The target is an SRPBCC family protein from Gemmatimonadota.

Target sequence: MHIYQLRATQTLPIDIHTAWGFFSDPRNLQHITPSDMDFVITSPVPSQIHTGLFISYRLRVPPGVPLRWWTEIKHVEAPSRFVDEQRAGPYRLWYHEHRFTEVDDGVEVEDIVHYALPLGWFGRLAHWLFVRRQLQQIFHFRRQVLDERFPVDHTLETKATA

Starting minibinder sequence: QSASKKEVIKLLMELYLKLILPKMYEGDPEEIKEIFKEFAKKFKNPKLKKILKKILREFFKENGLDDDAEDFLKEIDKQ

The predicted pose of the binder on its target:
Amino acid sequence: MHIYQLRATQTLPIDIHTAWGFFSDPRNLQHITPSDMDFVITSPVPSQIHTGLFISYRLRVPPGVPLRWWTEIKHVEAPSRFVDEQRAGPYRLWYHEHRFTEVDDGVEVEDIVHYALPLGWFGRLAHWLFVRRQLQQIFHFRRQVLDERFPVDHTLETKATA
Amino acid sequence: QSASKKEVIKLLMELYLKLILPKMYEGDPEEIKEIFKEFAKKFKNPKLKKILKKILREFFKENGLDDDAEDFLKEIDKQ
């Protein structure tokens, strides 16, 4: 089994509890997922995640193919860490660690995904041809939306230096 | 050539998605084999077949060849 890794790091000008509140609410995944994927949560959603929580989704991948995905939430360590792990879905393995670390100018948000594709050599071909790029595009979109949602406050920066 | 290459990659993407729909990755090996056989028929066109074989040859050069990949190549050649 060939295991790939995707790692994305972004600093947001917010406190760690604001970051935790946003990223640990499954309803916010819709806002950071490309709109043409038609991402919909299909299971009950609690007000707070907890270890052992099962969440199910429906989404659409190019060229419009519907997929179902079941995730288990693991290793919840508020406000700094949680894992979502695919229990059933399009990957042979999907293990997504979310980390939040306080830094001088906000919070560092880190996504570490370990994943494997099904279908042996054909899955590796699919990764080589298009799956890797599709994942990169999804995380690029996520970064852009987060930068727009949590912009730097230049007014406060100017005032602080005076 | 770029239009024909894009078409081959699109067909490979469609095949991949068809195979990973719910239950396909736990599917019967004979069912998977039949899906590959039906896919191979799309490459009766010699131009598309040549492009597919070039893509696969480049991929295997970088990633290695295995027995199941050889079976697929043999099926493409039968078309």
């Amino acid at each position: 089994m060939h295991i790939y890794q995707l790692r994305a790091t972004q600093t947001l000008p917010i406190d760690i509890h604001t970051a935790w509140g946003f990223f640990s609410d499954p309803r916010n995944l819709q806002h950071i997922t490309p709109s043409d994927m038609d991402f919909v949560i299909t299971s009950p959603v609690p007000s707070q995640i907890h270890t052992g929580l099962f969440i199910s989704y429906r989404l659409r991948v190019p060229p419009g193919v519907p997929l179902r995905w079941w995730t288990e939430i693991k290793h919840v360590e508020a406000p700094s860490r949680f894992v979502d792990e695919q229990r059933a879905g399009p990957y042979r393995l999907w293990y997504h660690e979310h980390r939040f670390t306080e830094v001088d100018d906000g919070v560092e948000v880190e996504d570490i995904v370990h994943y494997a594709l099904p279908l042996g050599w054909f899955g590796r071909l699919a990764h080589w041809l298009f799956v890797r790029r599709q994942l990169q595009q999804i995380f690029h979109f996520r970064r852009q939306v987060l930068d727009e949602r949590f912009p730097v406050d230049h007014t406060l920066e100017t005032k602080a230096t005076a | 050539q770029s239009a024909s290459k894009k078409e081959v990659i699109k067909l490979l993407m469609e095949l991949y998605l068809k195979l990973i729909l719910p239950k396909m990755y736990e599917g019967d090996p004979e069912e998977i084999k039949e899906i590959f056989k039906e896919f191979a028929k799309k490459f009766k066109n010699p131009k598309l077949k040549k492009i597919l074989k070039k893509i696969l040859r480049e991929f295997f050069k970088e990633n290695g060849l295995d027995d199941d990949a050889e079976d697929f190549l043999k099926e493409i050649d039968k078309q």

Every structure and effect on binding described here is computed, so each is a presumably reasonable guess rather than a measurement.

The first round changes the binder with E30K, and the prediction is essentially unchanged. Position 30, in the binder's second helix, makes no lasting contact with the target as either glutamate or lysine, which probably explains why reversing its charge matters so little. The starting design remains the baseline.

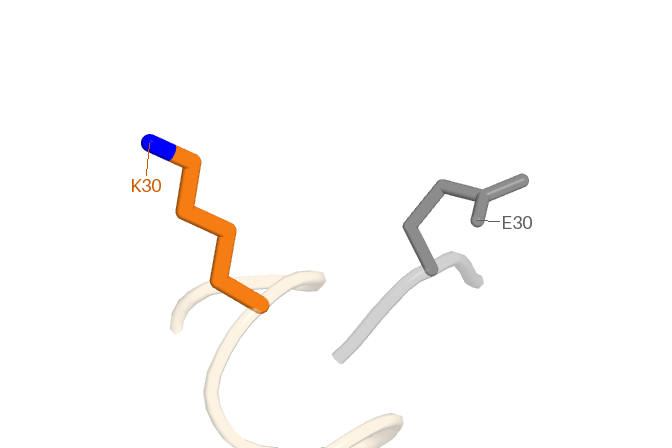
E30K, with the old binder laid onto the new pose, shows the old side chain in gray and the new in orange, while target residues, blue in these close-ups, are too distant to appear. These views use one predicted model apiece and draw its polar contacts as dashes; the text goes by what most predictions agree on, which may be fewer bonds.

Next comes L17F, a predicted gain. In the binder's first helix, L17 rests against the target's V61 and V65. Phenylalanine keeps both and extends to the target's F130 and Q134, while the binder's E14 meets P63. The added nonpolar contact may contribute, although that does not establish a need for a large side chain here. L17F enters the baseline.

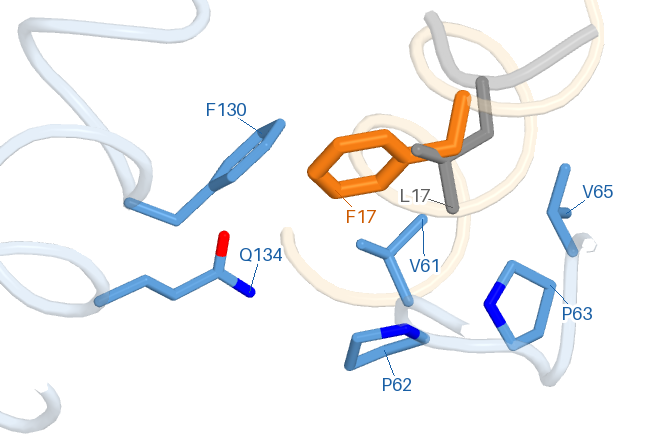
L17F is shown with target residues V61, P62, P63, V65, F130 and Q134.

M24N underperforms in silico by a wide margin. In this baseline M24, in the loop after the binder's first helix, lies across the target's G89 and P90. The shorter, polar asparagine holds no contact there. Uncovering that patch plausibly costs more than is recovered elsewhere, where the binder's I32 and F36 meet the target's L119 and F122. Methionine stays.

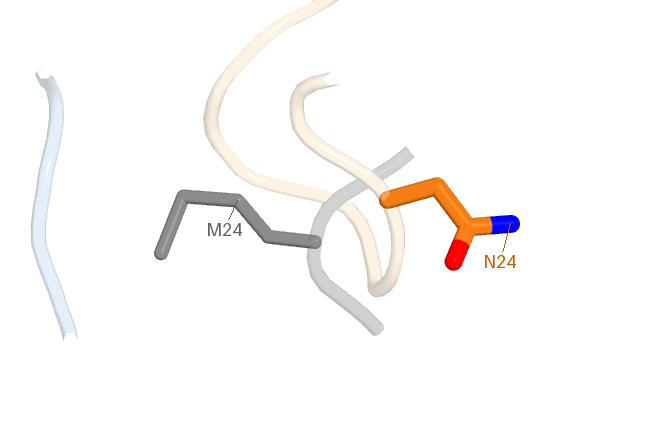
M24N is shown with the old binder laid onto the new pose and no target residue near enough to draw.

D68G comes out neutral. D68, in the binder's fourth helix, has no consistent partner on the target. Glycine only grazes the target's W121, and the neighboring A69 settles against the same ring. The lost side chain apparently does little at the interface, and the change is not adopted.

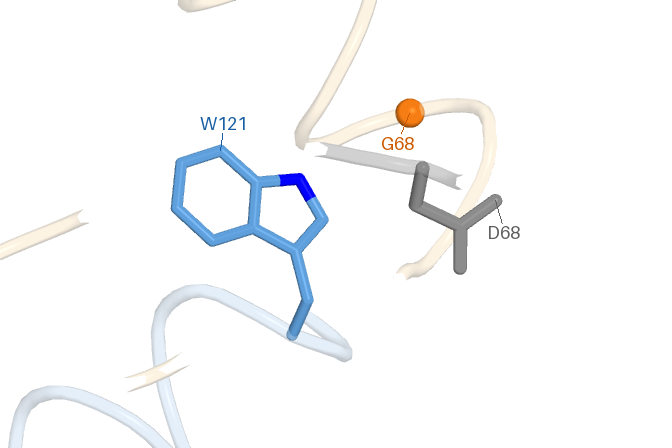
D68G is shown beside the target's W121.

The combination M13Q+I20V+I55V is expected to hurt. In the binder's first helix, Q13 keeps methionine's contacts with the target's P62 and F130, and in the third, V55 still touches L129. The clearest difference is at binder position 20, where isoleucine spans the target's L67, P90 and L119 but the smaller valine reaches only P90. That makes I20V a suspect, though this round cannot separate the changes. None is kept.

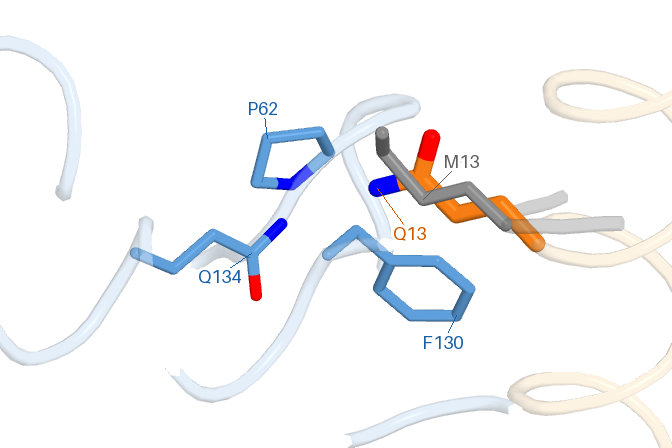
M13Q is shown with target residues P62, F130 and Q134.

With L21V+E58A+F72S the result is a predicted loss. The binder's loop residue L21 sits against the target's V65 and L67, which valine merely brushes. A58, in the third helix, touches the target's W121 in place of W128, and S72, in the fourth, gives up phenylalanine's contact with W121. The binder's F59 also leaves R124 and L125. Trimming several side chains probably loosens the fit, with no single change shown to be responsible. The baseline stands.

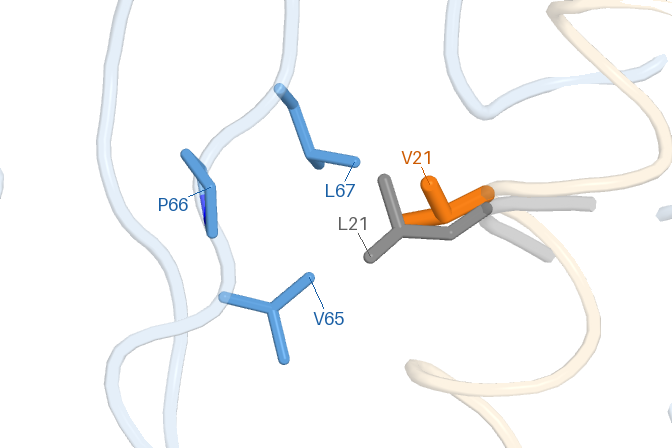
L21V is shown with target residues V65, P66 and L67.

L21K+I55F+F59H underperforms in silico. The binder's K21 trades the target's V65 and L67 for P66. In the third helix, F55 adds W128 to its contact with L129, while H59 retains L125 and W128 but loses R124. The hydrogen bond from the binder's E62 to the target's W128 also disappears. Charged or polar side chains may suit these largely nonpolar surfaces poorly, but the effects are entangled, and the whole set is dropped.

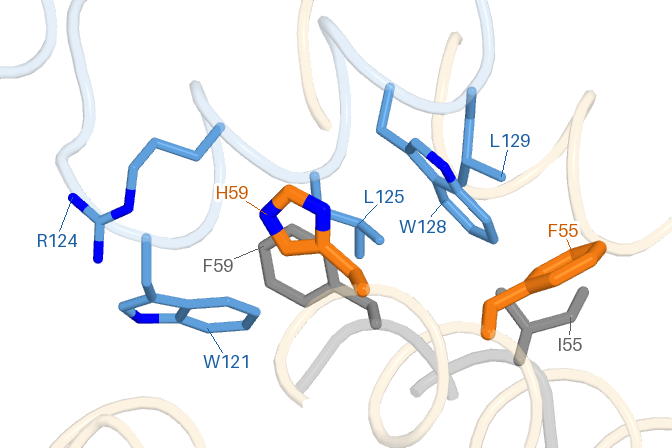
F59H and I55F are shown with target residues W121, R124, L125, W128 and L129.

I9F+Y16F+E58I brings a large predicted loss. In the binder's first helix, F9 makes fuller contact with the target's F130 than isoleucine does, and in the third, I58 stays on W128. Y16 lies among the target's L119, F122, A126 and F130, yet F16, lacking only the hydroxyl, keeps just A126. The binder's L15 and L19 also come off F122. This suggests that the first helix is seated differently, whether because of the new bulk at 9, the change at 16 or the combination. None is carried forward.

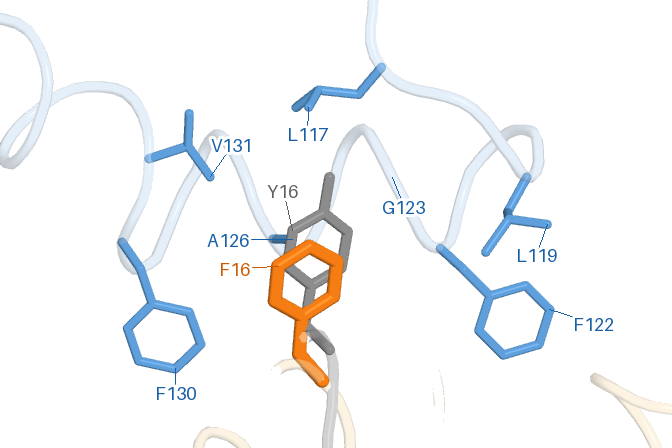
Y16F is shown with target residues including L119, F122, A126 and F130.

F17A outperforms the baseline in silico. Alanine retains only the target's V65, giving up V61, F130 and Q134. Elsewhere the binder's Y16 gains V131 and its D66 recovers contact with W121 and a salt bridge to R124, while its I20 loses P90 and L119. Both phenylalanine and alanine have now improved on what they replace, so neither side-chain size nor local contact explains position 17. The binder may simply settle differently around each. A17 goes into the baseline.

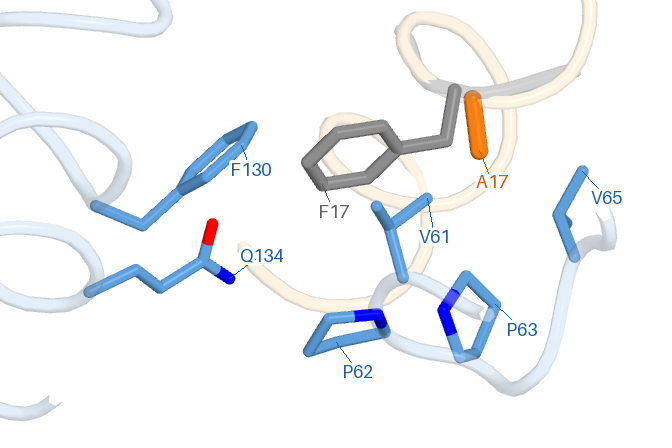
F17A is shown with target residues including V61, V65, F130 and Q134.

M13Q+M24N+I55V is expected to help. The binder's Q13 keeps the target's F130 but not P62, and V55 stays on L129. In this baseline M24 is already off the target, so asparagine has no contact to forfeit, which may be why a change that was so costly alone is now tolerated. Nearby, the binder's Y16 gains L117, I20 regains P90 and P22 meets L67. The benefit could come from these neighbors, and it cannot be assigned to any one change. All three join the baseline.

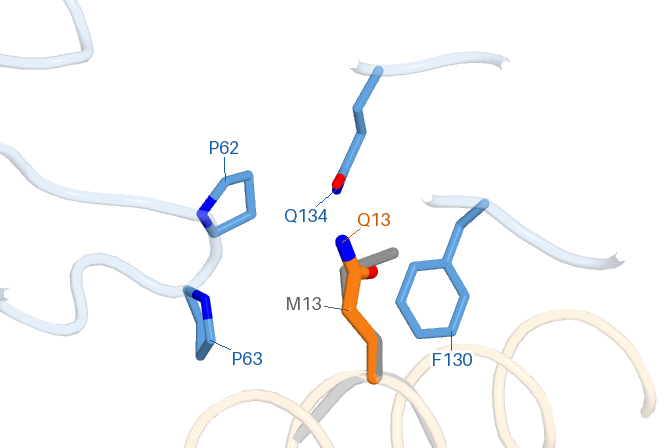
M13Q is shown with target residues P62, P63, F130 and Q134.

I20V on its own is a predicted loss. The binder's I20 bridges the target's L67 and P90, whereas valine shifts to P118 and L119. The binder's Y25 loses its contact with R68, including a hydrogen bond to that residue's backbone, and Y16 leaves L117. Isoleucine's extra carbon seems to help hold this edge of the interface in place, which also fits the earlier combination containing I20V. Isoleucine is retained.

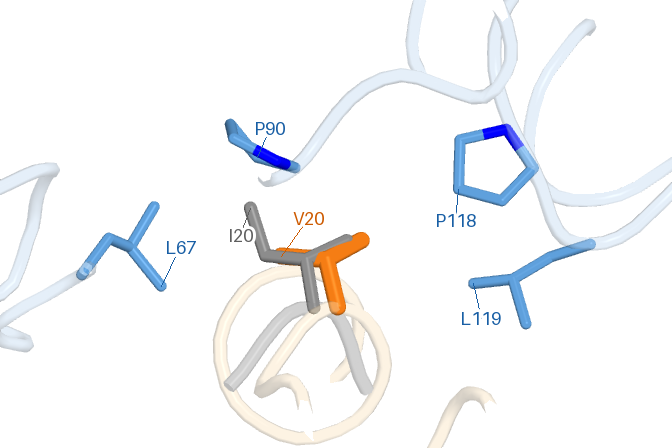
I20V is shown with target residues L67, P90, P118 and L119.

K23L is expected to hurt badly. K23, in the loop after the binder's first helix, has no regular target partner, and leucine finds one in L119. The binder's N63 also gains a hydrogen bond to R124. However, the binder's Y16 loses L117 and V131, and its L12 loses F122. A new hydrophobic contact at the rim appears to come at the expense of more central packing, and the lysine stays.

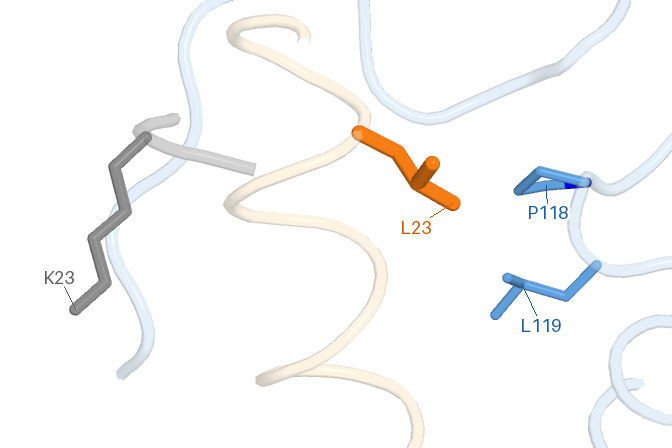
K23L is shown near the target's P118 and L119, with the old binder laid onto the new pose.

The design with L21F underperforms in silico. The binder's L21 now touches only the target's V65, and phenylalanine extends to P66 and L67. Meanwhile the adjacent P22 loses L67 and R68, and Y16 loses L117, so the ring may be displacing its neighbors. Leucine is kept, having also fared better than valine and lysine, though those came with other changes.

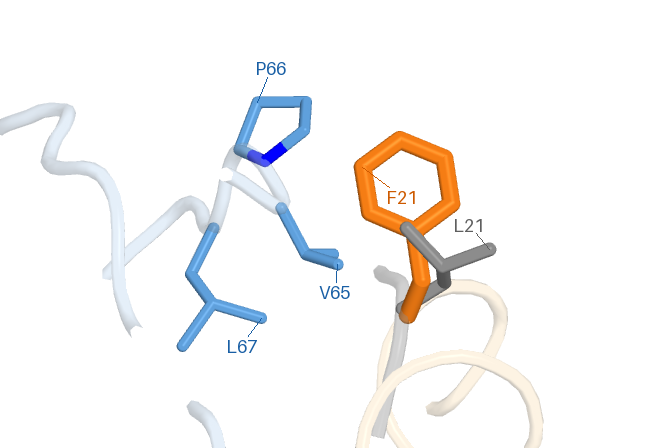
L21F is shown with target residues V65, P66 and L67.

Q13L produces a steep predicted loss. Leucine keeps glutamine's contact with the target's F130 and adds A126, but the binder's Y16 comes away from L117 and V131, and its A17 from V65. The unbranched methionine and the glutamine have both served here, so leucine's branching closer to the backbone may crowd Y16, a helical turn away. The baseline keeps Q13.

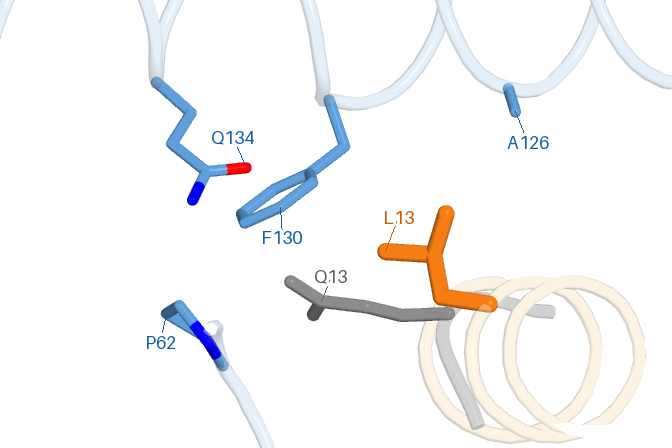
Q13L is shown with target residues P62, A126, F130 and Q134.

F59W underperforms heavily in silico. In the binder's third helix, tryptophan touches the same target residues as phenylalanine: R124, L125 and W128. The losses lie elsewhere, as the binder's D66 and A69 leave W121 and its Y16 leaves L117. The larger ring may shift the binder, though contacts alone hardly account for so large a drop. Together with the histidine variant, this suggests that phenylalanine's size and nonpolar character suit the site, and it is retained.

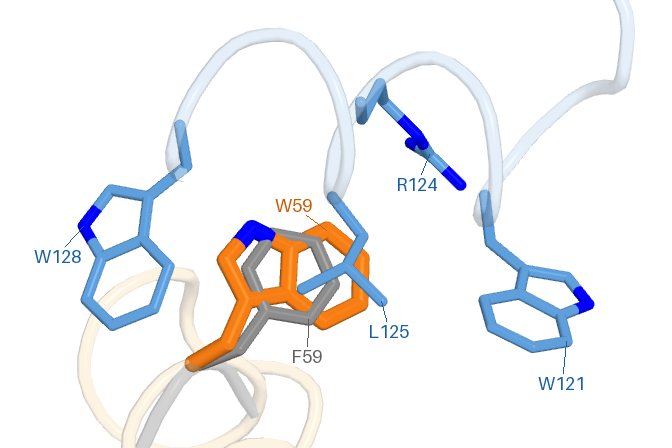
F59W is shown with target residues W121, R124, L125 and W128.

The best design overall carries M13Q+L17A+M24N+I55V. It far outperforms the starting design in silico, and its interface is predicted with confidence.

Final sequence: QSASKKEVIKLLQELYAKLILPKNYEGDPEEIKEIFKEFAKKFKNPKLKKILKKVLREFFKENGLDDDAEDFLKEIDKQ

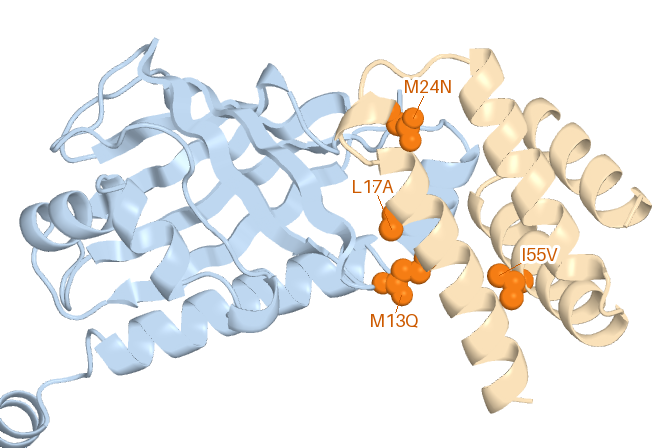
The final complex shows the target in pale blue and the binder in pale orange, with side chains that differ from the start as orange spheres.

The predictions favor a binder that covers the target's hydrophobic stretch from L117 to V131 with closely fitting, mostly nonpolar side chains. In the binder's first helix, a tyrosine at 16 lies among the target's L117, L119, F122, A126, F130 and V131, while leucines at 12, 15 and 19 gather on F122. Phenylalanine is preferred at binder position 59, against the target's R124, L125 and W128, with E62 hydrogen-bonding to W128, and F60 and F72 resting on W121. These supporting residues are suggested mainly by their modelled contacts, since none is changed alone.

At the target's V65, L67, R68 and P90, the predictions favor the binder's I20 and L21, accompanied by P22 and by Y25 with its hydrogen bond to the R68 backbone. Alanine serves at binder position 17, and Q13, N24 and V55 are favored as a set. Positions 30 and 68 tolerate the changes tried.

The predictions argue against shortening I20, enlarging L21 or F59, placing leucine at 13 or 23, and removing a side chain such as M24 while it still covers the target. Above all, they disfavor extra hydrophobic contact that comes at the cost of the packing around Y16.